# Fitting a nanobody to ComFB, swap by swap

A tyrosine stands out from a helix of ComFB, a competence protein from Bacillales, offering a broad ring to pack against and a hydroxyl for hydrogen bonding. Small alanines follow it along the helix, and then an aspartate. This is the surface that our 122-residue nanobody covers. All structures here are models, and every effect on binding is an estimate that no experiment has checked.

Target sequence: MPIYNVMEEIVKNVLDENIEQLHLSCTCKRCRNDILAISLNKLPPHYIVNKDSSPYIRAAYTADRQGATNILSTVIQAAEIVAKNKRCGN

Starting nanobody: QVQLQESGGGLVQAGDSLRLSCTTSGSTSRILVVGWFRQAPGEEREFGASITIDGEIEYADSVKGRFTISRDNAKNTVYLQMNSLKAEDTAVYYCAAAARPSDGTILGSSYWGQGTQVTVSS

Folding the sequences together gives this model.
Amino acid sequence: MPIYNVMEEIVKNVLDENIEQLHLSCTCKRCRNDILAISLNKLPPHYIVNKDSSPYIRAAYTADRQGATNILSTVIQAAEIVAKNKRCGN
Amino acid sequence: QVQLQESGGGLVQAGDSLRLSCTTSGSTSRILVVGWFRQAPGEEREFGASITIDGEIEYADSVKGRFTISRDNAKNTVYLQMNSLKAEDTAVYYCAAAARPSDGTILGSSYWGQGTQVTVSS
């Protein structure tokens, strides 16, 4: 039975919405995935079994301004790490 | 910490309308979103609709256009107006609330009501 981590979609959306403001030297798929992985490993996961609950859980995270700030800060820190330690060929 | 009580369920005919109520109490200032879910016998609990403290609303495709979620903050109550009811809408309807944890972590507990039965006969 598959399980779903709602944080994956949330973190991806945060990165996508802020990618221009991050001033990354590289936005290739590898660098973006590195940012996502580092971010997800630093955040508490939120697993669900029934994917139908995802809109409700995502809505809770977007409505929580303190939590949203913590997620954004985590993504920014991950982006800084990747910028200094790029694993792509670019 | 947060308590939820559903009301308004019952037996109705196909095509009828019903309004469900979810009254919240306790630490209601921590609530971020209230949602309605439903569970038919032998099926998994299914998302229906949600409304955030900012007023953002989501509906499942299966109820979009027929159900309307709304909120009366003065009464600490969230409503689900169900129109054009069909036999497949028969289920136990649950309200749930997701609340900010008191210790400041990212997302805390979800709280559930006991459920209210809605039965739609043809």

Residues are numbered sequentially along each chain, without an antibody numbering scheme. In the starting model, the nanobody's framework residues Phe37 and Phe47 lie against that tyrosine, target Tyr56. The binding loops CDR1 and CDR2 cover the neighboring alanines, while CDR3 reaches from Tyr56 to the target's Tyr61, Asp64, Pro44 and His46.

Every swap is made in the nanobody. Each mutant is compared with the reference, the best design up to that point.

## 1. Arg100Tyr

Arg100Tyr lowers predicted affinity. In the reference, this CDR3 arginine rests against target Asp64 and forms a salt bridge with it. The mutant has no reliable modeled pose, but a neutral tyrosine cannot supply that charge pairing, which is a likely cost.

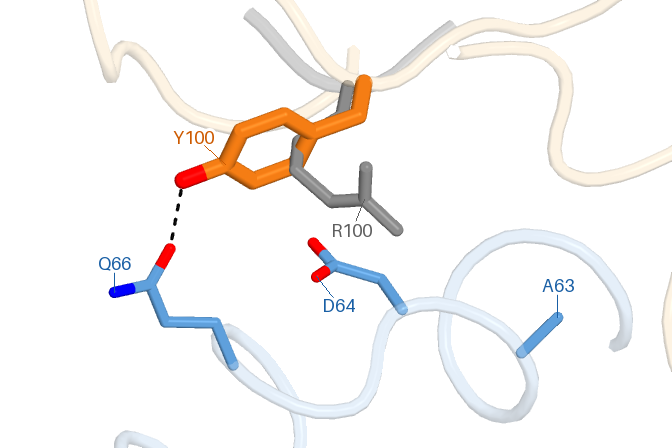
Arg100Tyr near target Ala63, Asp64 and Gln66, with the old side chain in gray, the new one in orange and target residues in blue. Throughout, dashed lines are the polar contacts of just the one model drawn; the text goes by what most predictions agree on, which may be fewer bonds.

## 2. Ser50Gly

Ser50Gly is expected to hurt. The CDR2 serine only grazes target Tyr56, and the mutant's placement is uncertain. So light a contact explains little, though glycine may leave a small gap or loosen the backbone.

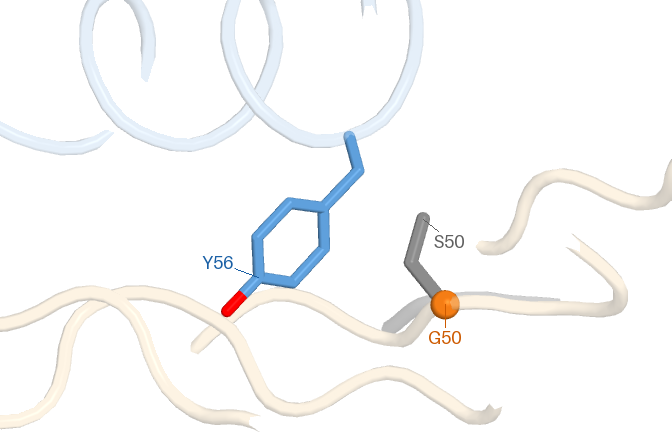
Ser50Gly beside target Tyr56.

## 3. Leu32Tyr + Leu107Val

With Leu32Tyr + Leu107Val, predicted affinity is much lower. Leu32 in CDR1 covers target Ala60, Ala63 and Asp64, while Leu107 in CDR3 meets target His46, Ala60 and Tyr61. No dependable pose emerges. Tyrosine could be too bulky or valine too short, and the pair cannot tell us which matters.

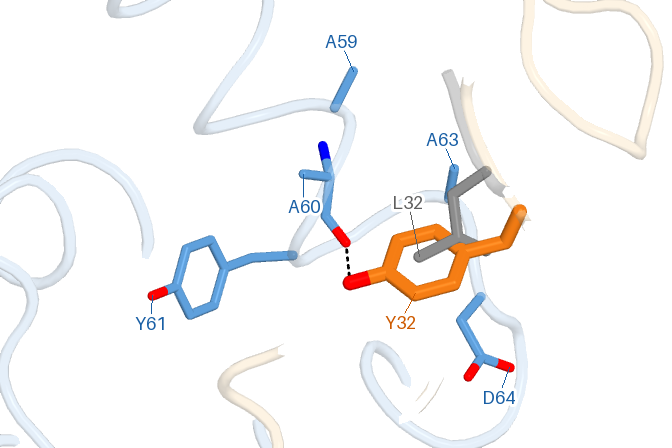
Leu32Tyr with target Ala59, Ala60, Tyr61, Ala63 and Asp64.

## 4. Gly35Asp

Gly35Asp is expected to hurt badly. This CDR1 glycine sits just within reach of target Tyr56, and the mutant cannot be placed with confidence. Having no side chain, glycine may leave room for the ring, where aspartate would add both bulk and a charge that is costly to bury.

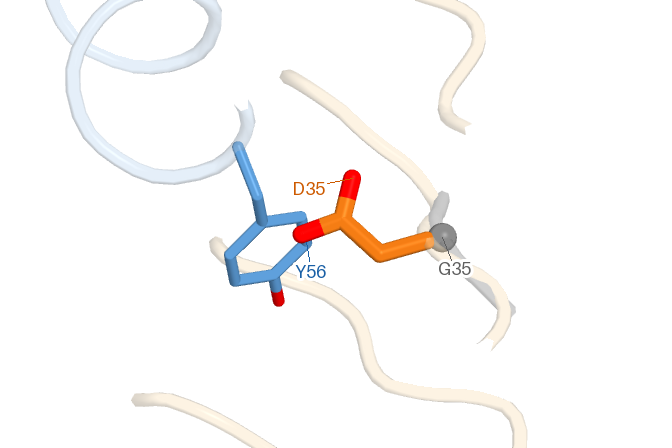
Gly35Asp by target Tyr56, with the mutant laid onto the earlier design's pose.

## 5. Ala96Val + Leu107Phe

Predicted affinity falls for Ala96Val + Leu107Phe, both in CDR3. Ala96 brushes target Tyr56, and Leu107 fits against target His46, Ala60 and Tyr61. The new pose is unresolved. Both swaps enlarge a nonpolar side chain, so crowding is plausible at either position.

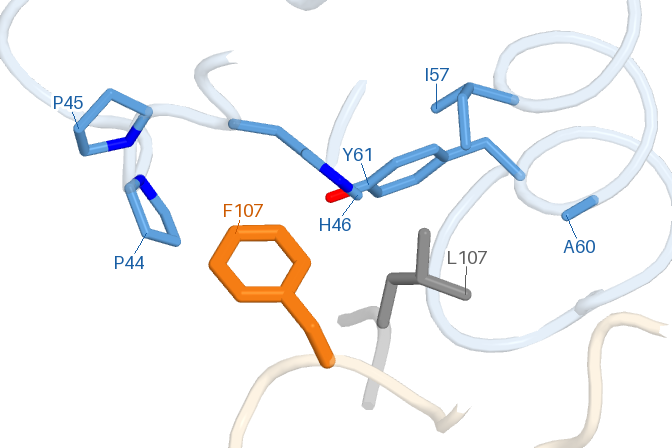
Leu107Phe among target Pro44, His46, Ile57, Ala60 and Tyr61.

## 6. Val33Phe

Val33Phe brings a large drop in predicted affinity. The compact CDR1 valine nestles against target Tyr56 and Ala60, whereas the mutant finds no convincing pose. A phenyl ring probably needs more room than there is so close to the helix.

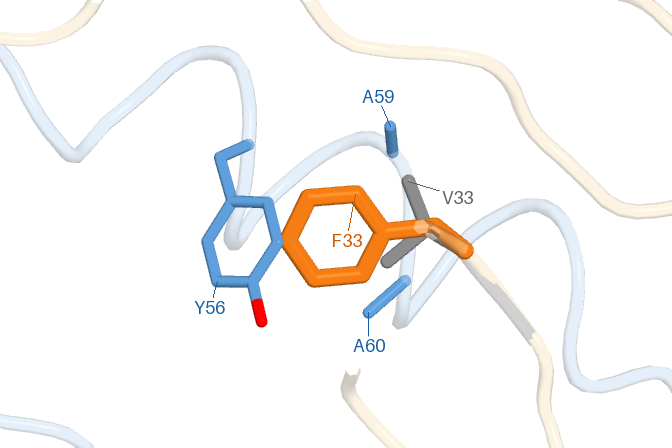
Val33Phe near target Tyr56, Ala59 and Ala60, with the mutant laid onto the earlier design's pose.

## 7. Gly108Leu

Gly108Leu raises predicted affinity and becomes the reference. The CDR3 glycine makes no lasting contact, but leucine packs against target Ala60 and Tyr61, and its backbone hydrogen-bonds to Tyr61. The neighboring Leu107 gives up its own contacts with those residues. The loop seems to cover this nonpolar patch better from position 108.

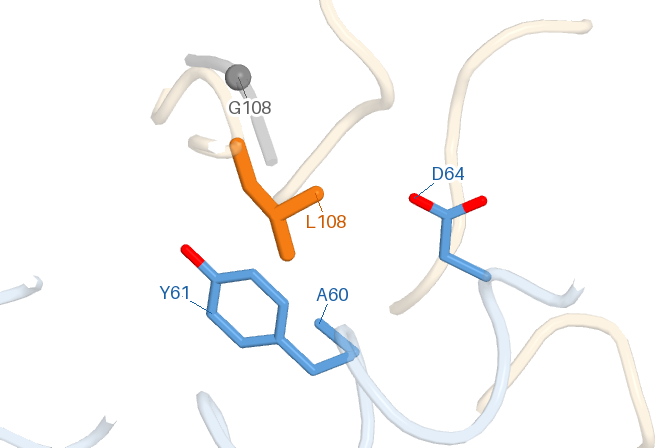
Gly108Leu with target Ala60, Tyr61 and Asp64.

## 8. Ala98Pro

Ala98Pro is expected to hurt. In CDR3, the alanine's backbone hydrogen bond to target Tyr56 gives way to proline packing against Tyr56 and Ala60. Some contacts appear, including a hydrogen bond from nanobody Ser110 to Tyr56. Others vanish, including the salt bridge from nanobody Asp54 to target Arg65. Proline's rigid backbone may shift the loop and unsettle the wider interface.

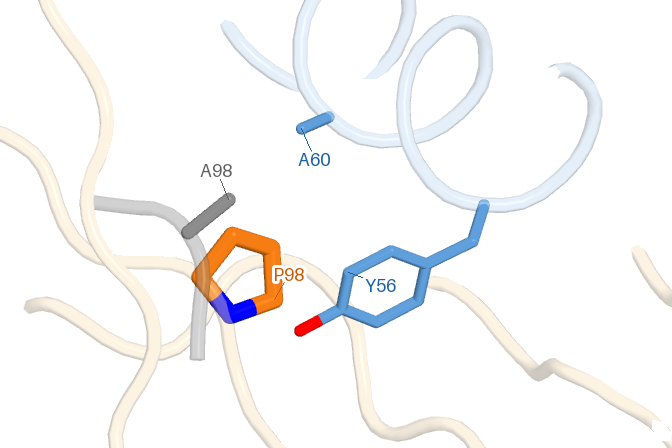
Arg100's CDR3 neighbor at position 98, swapped as Ala98Pro, with target Tyr56 and Ala60.

## 9. Arg100Ile

Predicted affinity is lower with Arg100Ile. Isoleucine still touches target Asp64 but cannot form the salt bridge. Nanobody Leu107 also loses target His46, and Leu108 loses its hydrogen bond to target Tyr61. Extra packing around the target's Pro55 and Tyr56 apparently does not compensate.

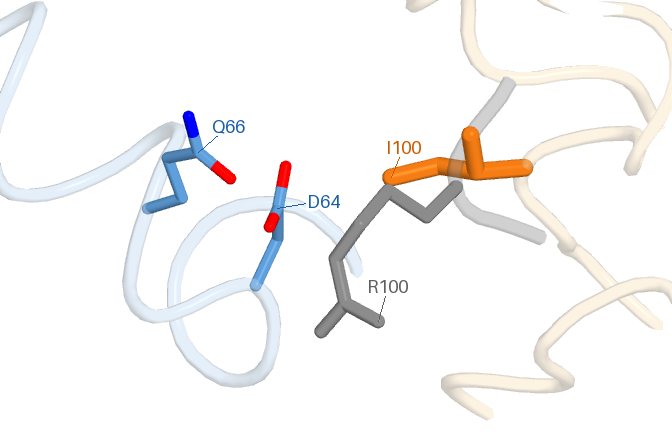
Arg100Ile near target Asp64 and Gln66.

## 10. Ala97Trp

Ala97Trp reduces predicted affinity. In the reference, this CDR3 alanine hydrogen-bonds to target Tyr56 through its backbone. The mutant's binding geometry is unclear, but the large indole ring may be hard to accommodate without disturbing the loop.

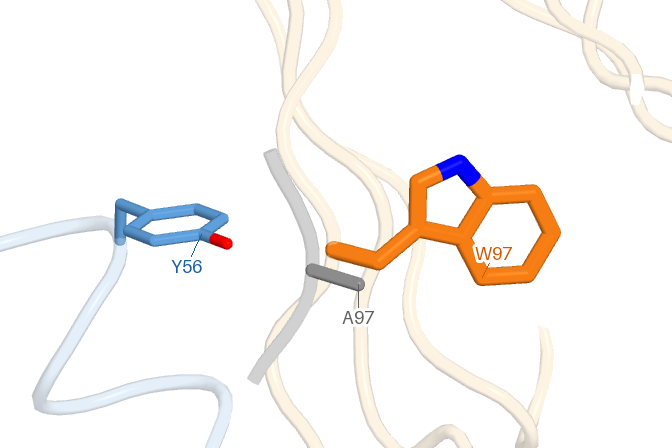
Ala97Trp beside target Tyr56.

## 11. Arg100Asp + Ile106Val

Together, Arg100Asp + Ile106Val are expected to hurt severely, and they yield no trustworthy pose. The first replaces the salt-bridge partner of target Asp64 with a like charge. The second shortens a CDR3 side chain that rests on target Pro44. Repulsion is a reasonable suspect, although neither swap is tested alone.

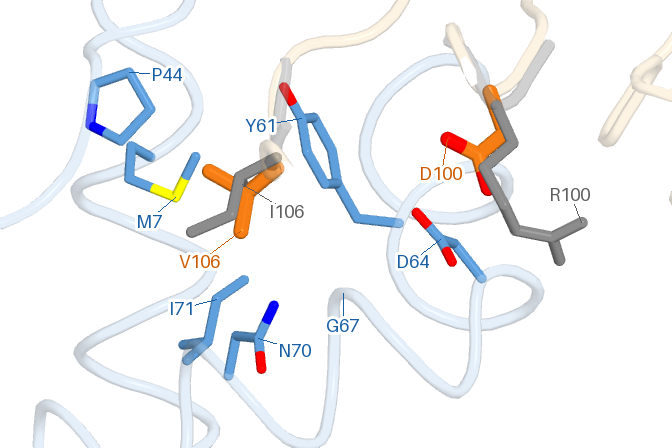
Arg100Asp + Ile106Val with target Pro44, Tyr61, Asp64, Asn70 and Ile71.

## 12. Ala97Met

Ala97Met gives lower predicted affinity. The backbone hydrogen bond to target Tyr56 survives, but methionine adds no contact, and nanobody Leu32 slips off target Ala60. Taken with the tryptophan result, this suggests that position 97 suits a small side chain.

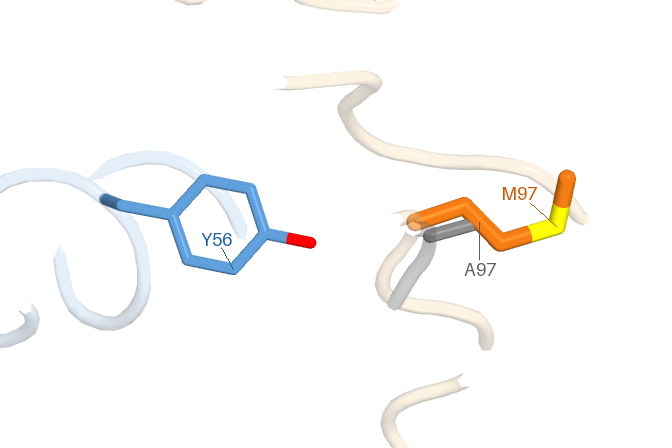
Ala97Met beside target Tyr56.

## 13. Arg100Leu

Arg100Leu is expected to hurt. Like isoleucine, leucine trades the salt bridge for simple packing on target Asp64, and nanobody Leu108 again loses its hydrogen bond to target Tyr61. Leu108 also takes over target His46 from Leu107. The recurring pattern suggests that arginine helps hold CDR3 in position.

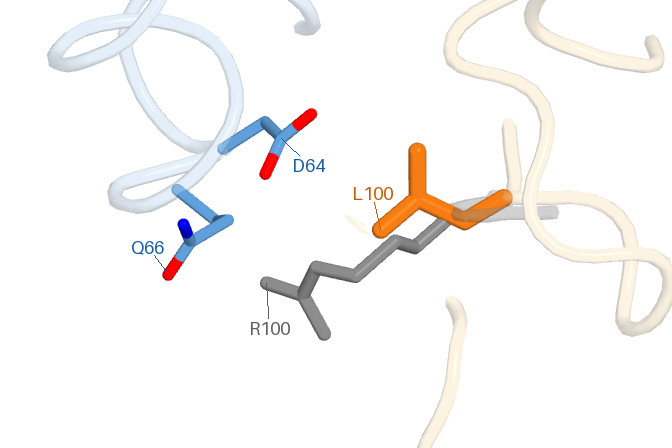
Arg100Leu near target Asp64 and Gln66.

## 14. Glu58Asn

Predicted affinity is higher with Glu58Asn, so this mutant is the new reference. The CDR2 glutamate skims target Pro55, and asparagine touches target Ala59 just as lightly. Elsewhere, nanobody Ile106 gains packing on target Ile71. Removing a negative charge near target Asp52 might contribute, but the local contacts do not explain the gain.

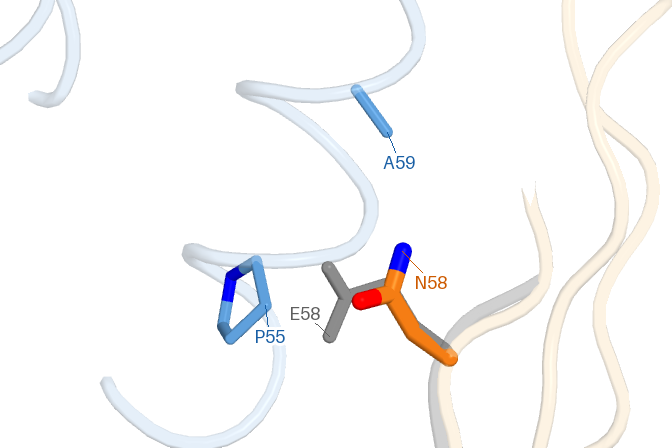
Glu58Asn with target Pro55 and Ala59.

## 15. Gly35Asn

Gly35Asn lowers predicted affinity. Where glycine lies near target Tyr56, asparagine hydrogen-bonds to target Asn70, with the nanobody in a different pose. That bond therefore is not an addition to the old interface. Since a neutral side chain also fares poorly here, limited space may be part of the problem with aspartate too.

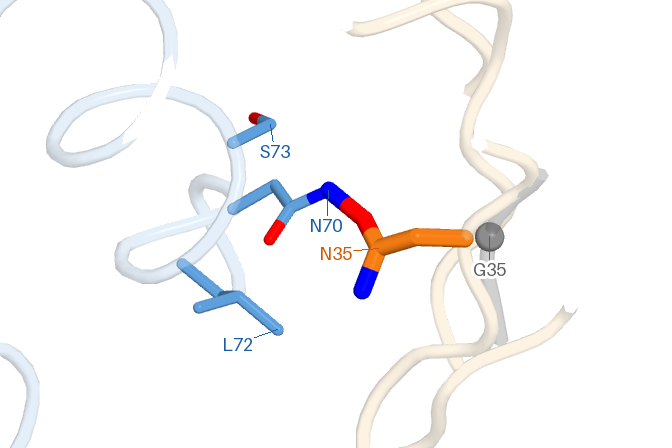
Gly35Asn near target Asn70, Leu72 and Ser73, with the old binder laid onto the new pose.

## 16. Ala98Leu

Ala98Leu is expected to help and is carried forward. In place of alanine's backbone hydrogen bond to target Tyr56, leucine packs across Tyr56, Ile57 and Ala60. Proline also gives up that bond, so its loss alone does not decide the outcome. Leucine probably succeeds by reaching more nonpolar surface without constraining the backbone.

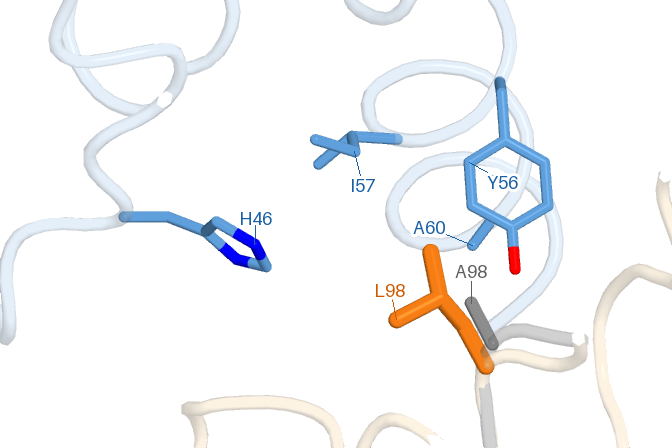
Ala98Leu among target His46, Tyr56, Ile57 and Ala60.

## 17. Arg100Val

Predicted affinity is far lower with Arg100Val. The salt bridge disappears, and the short valine hardly reaches target Asp64. Nanobody Leu108 takes over target His46 from Leu107 but leaves target Ala60, while framework Arg45 loses its backbone hydrogen bond to target Asn50. Position 100 appears to need both reach and positive charge.

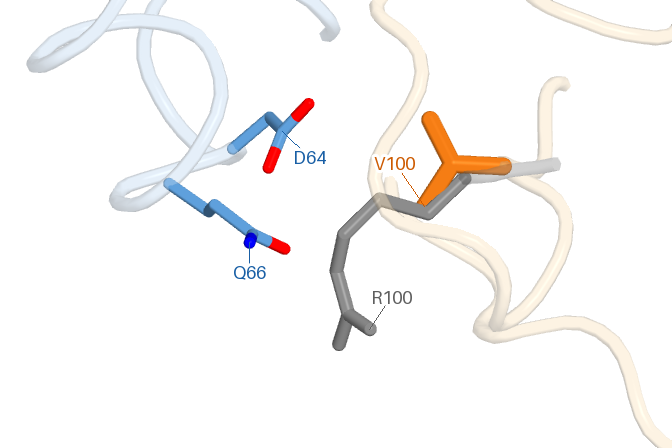
Arg100Val near target Asp64 and Gln66.

## 18. Ser109Arg + Ser110Glu

Ser109Arg + Ser110Glu raises predicted affinity, and both swaps join the reference. Neither CDR3 position holds a steady contact with the target before or after, so the contacts offer no explanation. The charges might influence the loop's shape, but any credit belongs to the pair.

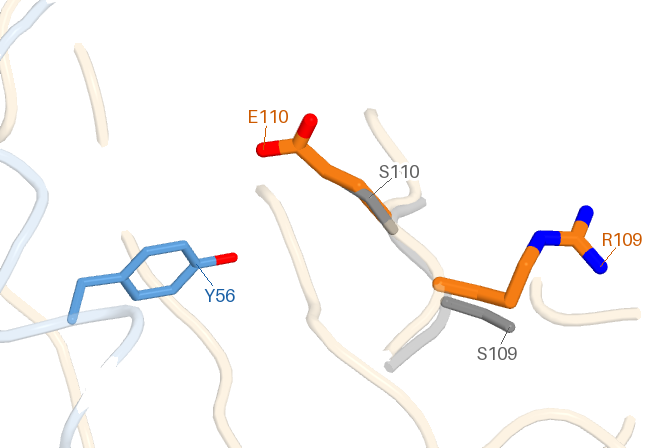
Ser109Arg + Ser110Glu with target Tyr56.

## 19. Thr52Trp + Leu98Val

Thr52Trp + Leu98Val is expected to hurt greatly. In the reference, Thr52 in CDR2 sits on target Ala59, and Leu98 spans target Tyr56, Ile57 and Ala60. The mutant settles into no clear pose. Tryptophan may crowd the helix and valine may fall short of it, but their effects cannot be separated.

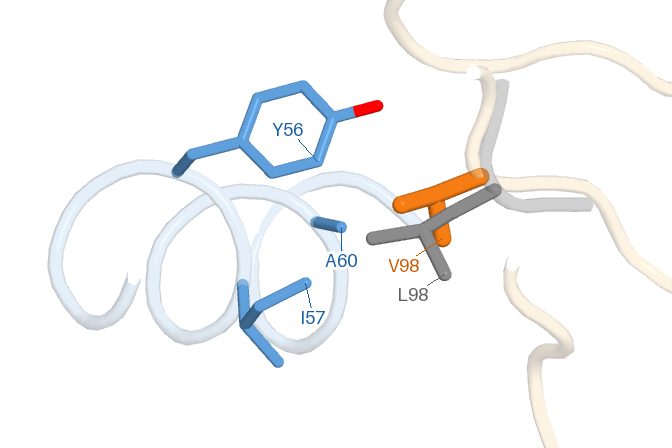
Leu98Val with target Tyr56, Ile57 and Ala60.

## The resulting design

The best design is mutant 18, which carries Glu58Asn + Ala98Leu + Gly108Leu + Ser109Arg + Ser110Glu. Its predicted affinity is much higher than that of the starting nanobody, although confidence in the modeled interface is only moderate.

Final nanobody: QVQLQESGGGLVQAGDSLRLSCTTSGSTSRILVVGWFRQAPGEEREFGASITIDGEINYADSVKGRFTISRDNAKNTVYLQMNSLKAEDTAVYYCAALARPSDGTILLREYWGQGTQVTVSS

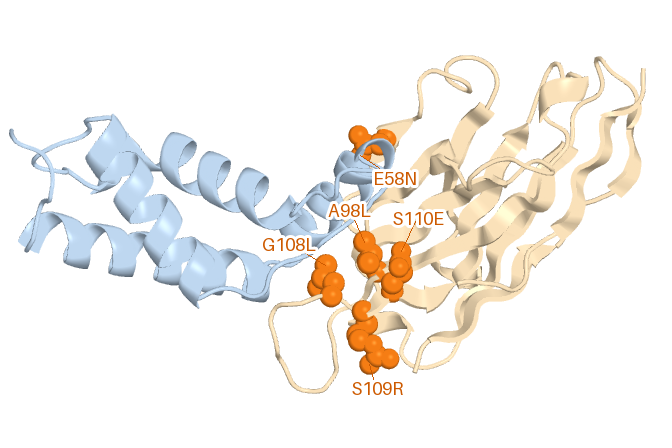
The whole final complex, with the target in pale blue, the nanobody in pale orange and side chains that differ from the start as orange spheres.

## What ComFB wants from a binder

The predictions favor close nonpolar packing along the target helix from Tyr56 to Ala63. Nanobody Val33, Phe37, Phe47 and Ser50 surround Tyr56, and the backbone of Ala97 hydrogen-bonds to it. Leucines at positions 98 and 108 extend the cover over target Ile57, Ala60 and Tyr61, and each improves predicted affinity as a single swap. Nanobody Leu32 and Thr52 lie over the helix's alanines, while Ile106 and Leu107 meet the target loop around Pro44.

Beside this patch, the models favor arginine at nanobody position 100, paired with target Asp64. Every mutant that replaces it has lower predicted affinity. Nanobody Asp54 makes another salt bridge, to target Arg65, though no swap tests it directly. Asn58 and the Arg109 and Glu110 pair are also favored, for reasons the contacts leave open.

The predictions argue against added bulk at nanobody positions 33, 35 and 97, against proline at 98, and against trimming Ser50 to glycine. They favor keeping the residues closest to Tyr56 compact, adding leucine where CDR3 has room to reach the helix, and preserving the positive charge opposite Asp64.